User: Which surface of this bacterial protein-tyrosine-phosphatase does the 67-residue minibinder cover?

Target: MHSPYGILFVCLGNLCRSPLAEGLFRAQLEEDESLRARLLVDSCGTGEWHVGKPPHIESQNVARSFGIDISAQRARRLSSEDTKDFSLFIAMDRANKNDIQSMLGEGIKVHCLREFDPERSPSDRDALDVPDPYFGAVDGFKEVAIIINRSIEPLLEHIRQELAE

Starting binder: QLFTEENIDRFLAQFPDISPELRREVRQLLEAEMAAVNAIPEDDRRRAITRLGDQVYGAVWDAEQRQ

Predicted starting complex, target first:
Amino acid sequence: MHSPYGILFVCLGNLCRSPLAEGLFRAQLEEDESLRARLLVDSCGTGEWHVGKPPHIESQNVARSFGIDISAQRARRLSSEDTKDFSLFIAMDRANKNDIQSMLGEGIKVHCLREFDPERSPSDRDALDVPDPYFGAVDGFKEVAIIINRSIEPLLEHIRQELAE
Amino acid sequence: QLFTEENIDRFLAQFPDISPELRREVRQLLEAEMAAVNAIPEDDRRRAITRLGDQVYGAVWDAEQRQ
Repeated sequence: MHSPYGILFVCLGNLCRSPLAEGLFRAQLEEDESLRARLLVDSCGTGEWHVGKPPHIESQNVARSFGIDISAQRARRLSSEDTKDFSLFIAMDRANKNDIQSMLGEGIKVHCLREFDPERSPSDRDALDVPDPYFGAVDGFKEVAIIINRSIEPLLEHIRQELAE
Repeated sequence: QLFTEENIDRFLAQFPDISPELRREVRQLLEAEMAAVNAIPEDDRRRAITRLGDQVYGAVWDAEQRQ
């Protein structure tokens, strides 16, 4: 019997981006039962002021349009204890990645989600960031979901390779 | 990219049911922050805008829960 491989999605507040990433990841994982049985999936935020809040209503609405319900999720803060259960930390942006490393140390495995985005421009460093939708364009939450969703299958392939050693 | 009144309008659209009084207060707060945010060097401005949005969203949510 093996401990599950833990994957933790991290953004600033755990309201807009990382709850949506967790939900979309779980939905795609439904298509791979053998992998699903081996994974622990969760999300959290680097900030502390939203603990206990549900996801942003627009993230919930967008998730629902993908056929998933994230309304039961509650924001929580990243903790040093998370290194016990989680092996892979997925940051929504470069600032989140820096915060994870500052809080947990340089020895943990952290990637920006958009490292796995097949449509990301390699020459644009800002393209490593999943945009924060608070002040974005019309349909900003939908755009965030599309970016996250297309990054997930390459991320799953990376995880399959990690598990195969 | 600069933080603008258009950005504030889009943010407030996320709260269709807040009171006119709270909406006015949030607009005034964000307008007051605009000059300071835009004075931040461009390399750091995106992070500052993200943090501002996150903090103000949380404050509005908290205020709505208390009535």

Model: Mostly loops, which present the target's aromatic Trp49, His50, Tyr134 and Phe135 alongside charged residues such as Lys53, Asp99 and Asp129. All structures and binding outcomes here are computed, not measured.

User: What's F3W/I49V likely to do to binding?

Model: Likely diminish it greatly. Binder Phe3, in a loop, and Ile49, on helix 3, both rest against target Phe135. Enlarging one and shrinking the other may spoil that fit, but the variant has no reliable pose to confirm it.

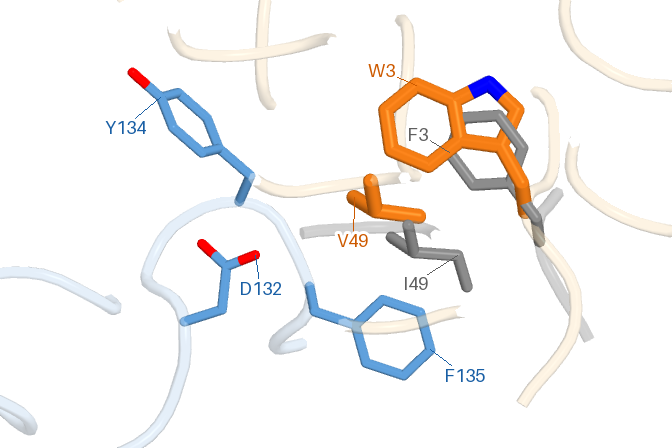
F3W/I49V near target Tyr134 and Phe135, with old side chains gray, new ones orange and target residues blue. Throughout, dashed lines are the polar contacts of just the one model drawn; a bond that most other predictions lack is treated as absent in the text.

User: Is R10F/D54L an upgrade or a downgrade?

Model: A large predicted downgrade, with no dependable placement. Binder Arg10, on helix 1, hydrogen-bonds to the target's Gly136 backbone, and Asp54, on helix 3, to target Trp49, His50 and Tyr134. Neither nonpolar side chain could supply such bonds.

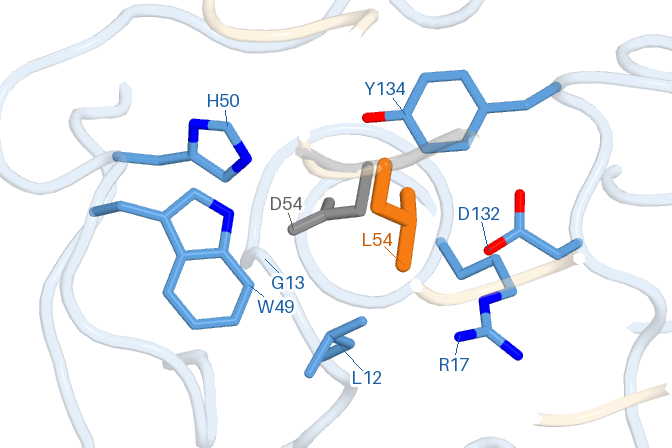
D54L, overlaid on the earlier pose, among target Trp49, His50 and Tyr134.

User: Would R10K/Q14N bind better or worse than the running best?

Model: Far worse, as modelled, and its pose is uncertain. Binder Gln14, on helix 1, hydrogen-bonds to target His56 and the Tyr134 backbone. Both substitutions keep similar chemistry but shorten the side chain, so reach may matter.

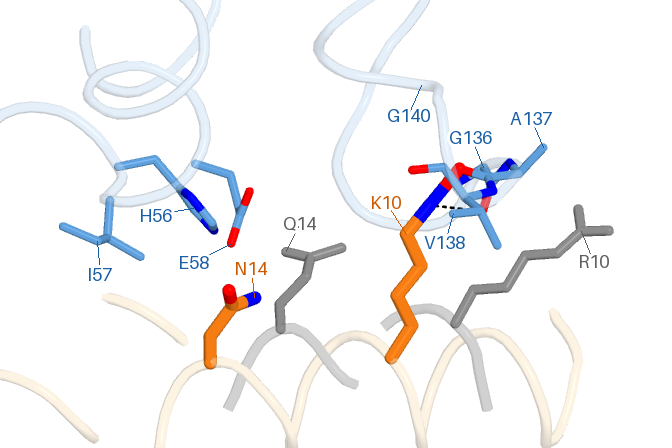
R10K/Q14N near target His56, Gly136 and Ala137.

User: What's R47M/D54S likely to do?

Model: Likely weaken binding sharply. Methionine cannot keep binder Arg47's salt bridge to target Asp99, and serine lacks binder Asp54's charge and length. Without a trustworthy pose, either could be responsible.

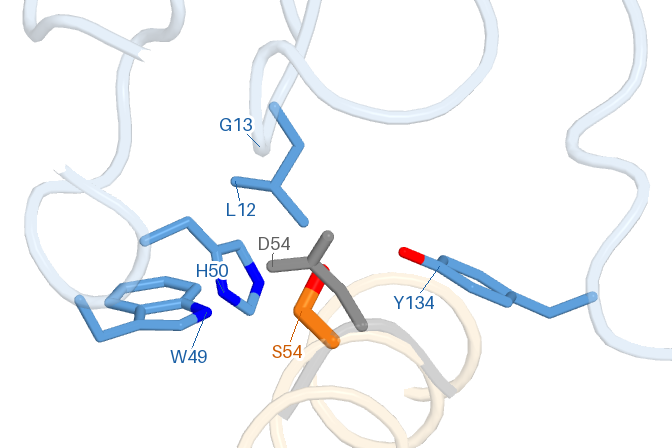
D54S, overlaid on the earlier pose, near target Leu12, His50 and Tyr134.

User: Is T50Y/D54Y an upgrade or a downgrade?

Model: A steep downgrade in the prediction, leaving the start as the running best. Binder Thr50 lies against target Asp132, a helical turn from binder Asp54. Two bulky rings may crowd this area, though no convincing complex emerges.

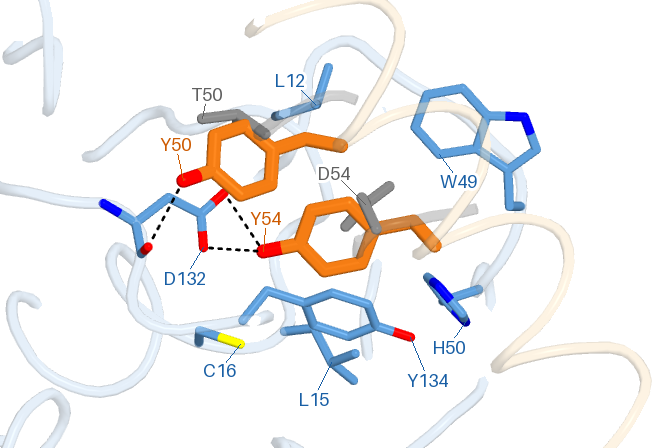
T50Y/D54Y near target Trp49, His50, Asp132 and Tyr134.

User: Would T50S/R51V bind better or worse?

Model: Better, by prediction, and it becomes the running best. Binder Ser50 stays against target Asp132 and adds a hydrogen bond to it, while Val51 replaces an arginine that only grazes target Leu12 and Trp49. The new bond may help offset losses elsewhere: binder Asp54 leaves target Trp49, and binder Arg46 loses its salt bridge to target Asp129.

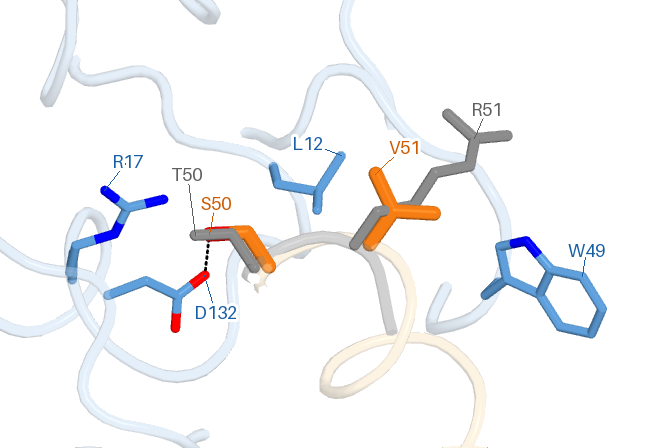
T50S/R51V near target Leu12, Trp49 and Asp132.

User: What's N7S/D54E likely to do to binding?

Model: Likely enhance it, so both substitutions carry forward. Binder Ser7 still touches target Phe135 but gives up asparagine's bond to its backbone. Binder Glu54 keeps the bonds to target His50 and Tyr134, adds one to the Gly13 backbone and touches Trp49. Its extra reach plausibly outweighs approaching the target's like-charged Asp132. Binder Arg46 also regains target Asp129, and binder Val51 meets target Trp49.

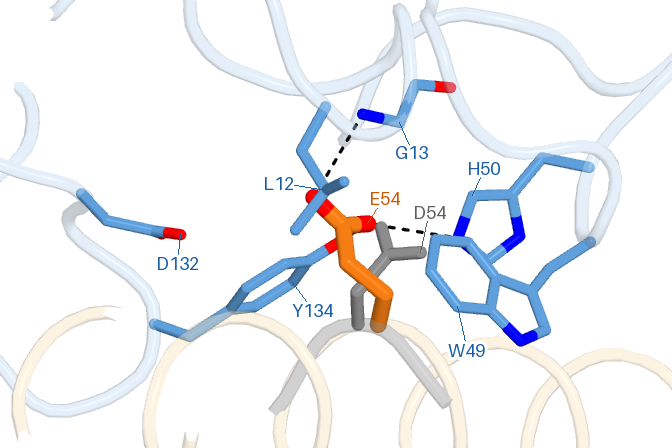
D54E among target Gly13, Trp49, His50 and Tyr134.

User: Is L30I/Y57F an upgrade or a downgrade?

Model: A major computed downgrade. Binder Ile30, on helix 2, still meets target Phe135, and Phe57 keeps tyrosine's contacts with target Leu15, His56 and Tyr134, so local contacts explain little. The harm may be indirect, since binder Gln14 loses its bond to target Tyr134 and its contact with Phe141.

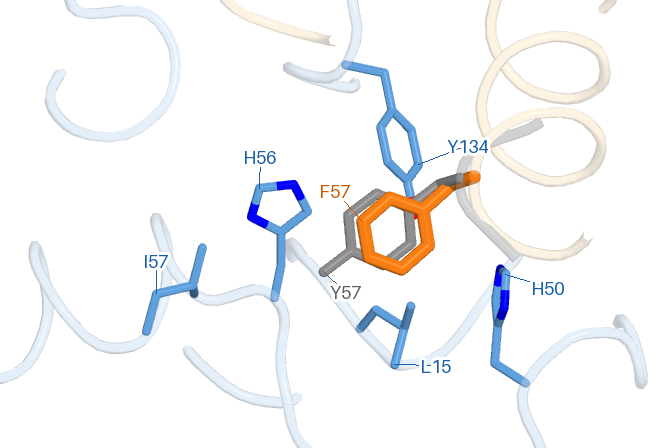
Y57F beside target Leu15, His56 and Tyr134.

User: Would F3L/R46K bind better or worse than the running best?

Model: Better, as modelled, making it the new running best. Binder Leu3 keeps a nonpolar contact with target Phe135. Binder Lys46 retains the salt bridge to target Asp129 and now also nestles against it, though the target's positive Arg94 remains close. That snugger fit may help, but neither substitution is tested alone.

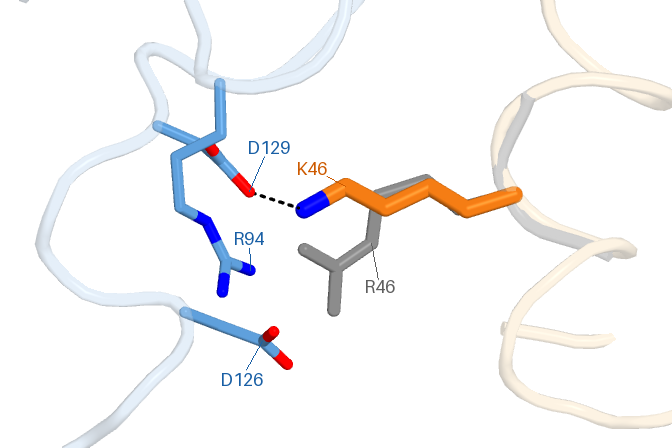
R46K near target Arg94, Asp126 and Asp129.

User: What's Q14N/Y57V likely to do?

Model: Likely reduce binding a great deal. Binder Asn14 still bonds to the target's Tyr134 backbone but loses His56. Binder Val57 touches target His50 and Tyr134, giving up Leu15 and His56. Both shorter side chains thus release target His56, a plausible cause despite a new bond from binder Gly58's backbone to target Lys53.

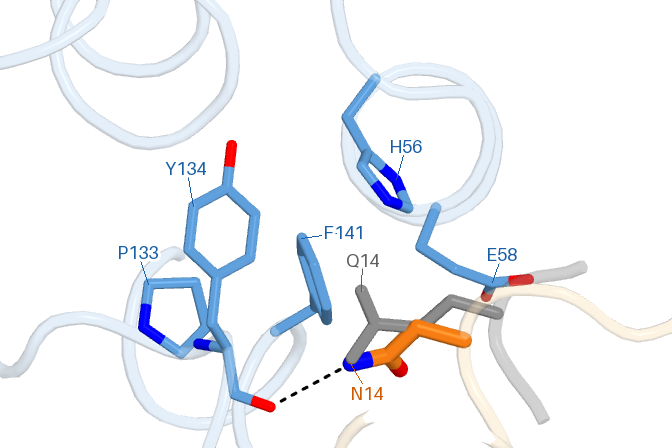
Q14N near target His56, Tyr134 and Phe141.

User: Is S7N/E54D an upgrade or a downgrade?

Model: A predicted downgrade. This reverses an earlier pair: binder Asn7 touches target Phe135 just as serine does, while binder Asp54 loses target Gly13 and Trp49. That supports the idea that glutamate's length helps, without isolating it.

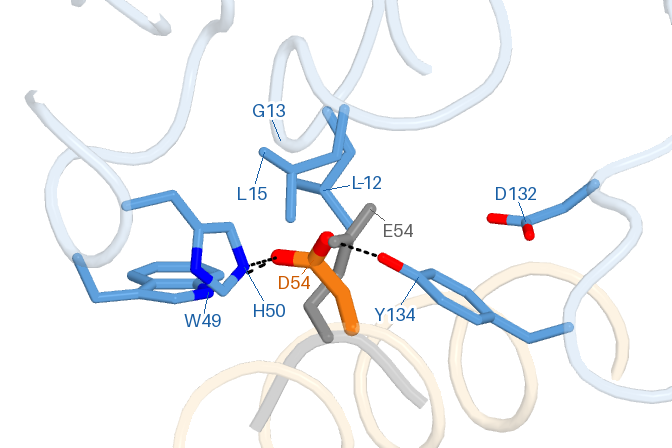
E54D among target Gly13, Trp49, His50 and Tyr134.

User: Would F11E/V51T bind better or worse?

Model: Much worse, by prediction. Binder Phe11, on helix 1, lies against target Tyr134 and Phe135. Glutamate keeps those contacts and bonds to the Phe135 backbone, but a charge probably suits these aromatic neighbours poorly. Binder Thr51 stays on target Trp49, while binder Gln14 loses its bond to target Tyr134 and its packing against His56 and Phe141.

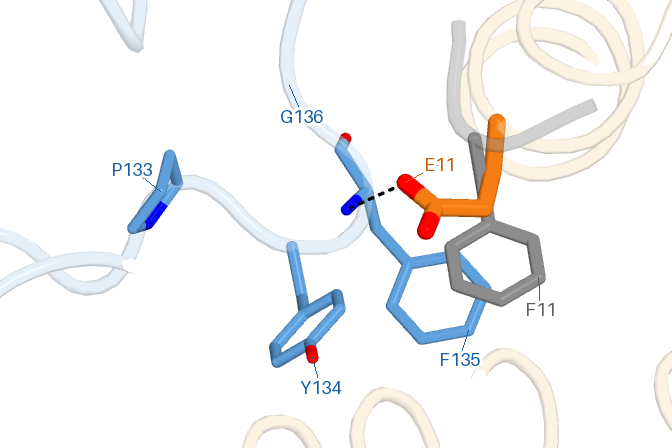
F11E beside target Tyr134 and Phe135.

User: What's R10K/W61L likely to do to binding?

Model: Likely diminish it. Binder Lys10 still touches target Ala137 and Val138 but lacks arginine's bond to the Gly136 backbone. On helix 3, Leu61 keeps target Lys53 but misses Pro54, which the broader tryptophan covers. Either loss could matter.

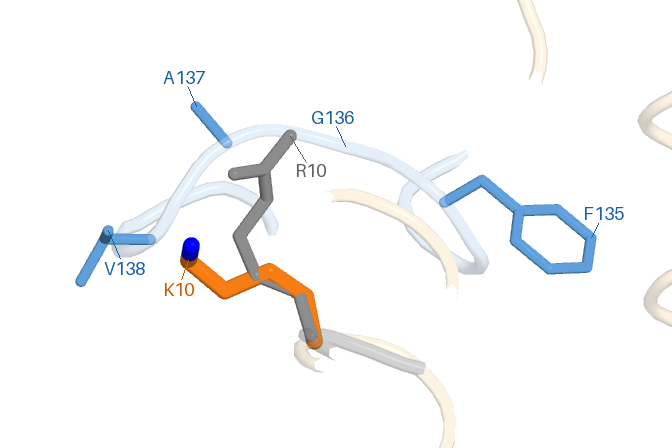
R10K near target Gly136, Ala137 and Val138.

User: Is L3V/E54L an upgrade or a downgrade?

Model: A severe downgrade, as computed. The shorter binder Val3 hardly reaches target Phe135. Binder Leu54 fills glutamate's site but forfeits the side-chain bonds to target Gly13, His50 and Tyr134, suggesting that packing cannot replace them.

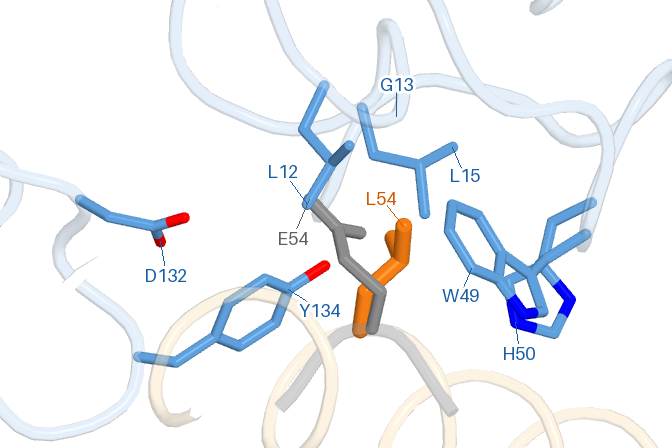
E54L among target Leu12, Gly13, His50 and Tyr134.

User: Would K46I/Y57R bind better or worse than the running best?

Model: Far worse in the prediction, with no credible pose. Isoleucine cannot form binder Lys46's salt bridge to target Asp129, and arginine puts a charge where binder Tyr57 meets target Leu15, His56 and Tyr134. Both may hurt.

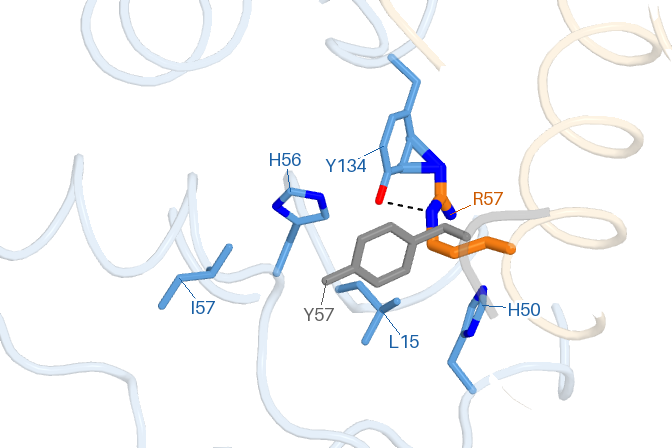
Y57R near target Leu15, His56 and Tyr134.

User: What's Q14E/D62N likely to do?

Model: Likely weaken binding greatly. Glutamate lacks the amide through which binder Gln14 can donate hydrogen bonds, and asparagine removes binder Asp62's salt bridge to target Lys53. The variant cannot be placed reliably, so these explanations are tentative.

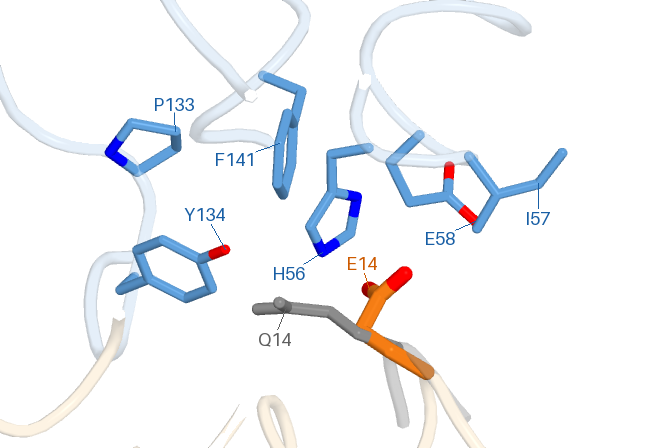
Q14E near target His56, Glu58 and Tyr134.

User: Which design comes out best overall?

Model: The one carrying F3L/N7S/R46K/T50S/R51V/D54E, predicted to bind far better than the start, with a confidently modelled interface.

Final binder: QLLTEESIDRFLAQFPDISPELRREVRQLLEAEMAAVNAIPEDDRKRAISVLGEQVYGAVWDAEQRQ

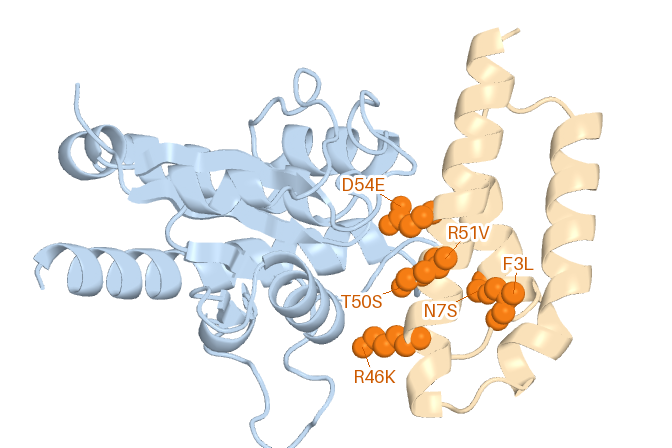
The final complex, with the target pale blue, the binder pale orange and side chains that differ from the start as orange spheres.

User: What does this target want from a binder?

Model: Substitutions come in pairs here, so individual preferences are inferred. The predictions favor glutamate at binder position 54, hydrogen-bonding to target Gly13, His50 and Tyr134. They favor nonpolar binder residues around target Phe135, namely Leu3, Phe11, Leu30 and Ile49, with small Ser7 alongside. Binder Gln14 and Tyr57 engage target His56 and Tyr134, while binder Ser50 bonds to target Asp132 and Val51 touches target Trp49.

Further out, they favor binder Arg10 reaching the target's Gly136 backbone, binder Trp61 covering target Pro54, and salt bridges from binder Lys46, Arg47 and Asp62 to target Asp129, Asp99 and Lys53, respectively.

They disfavor variants that remove the acid at binder position 54, put charge at 11, replace Gln14 or Tyr57, or shorten Arg10 or Trp61, even when the swap looks conservative.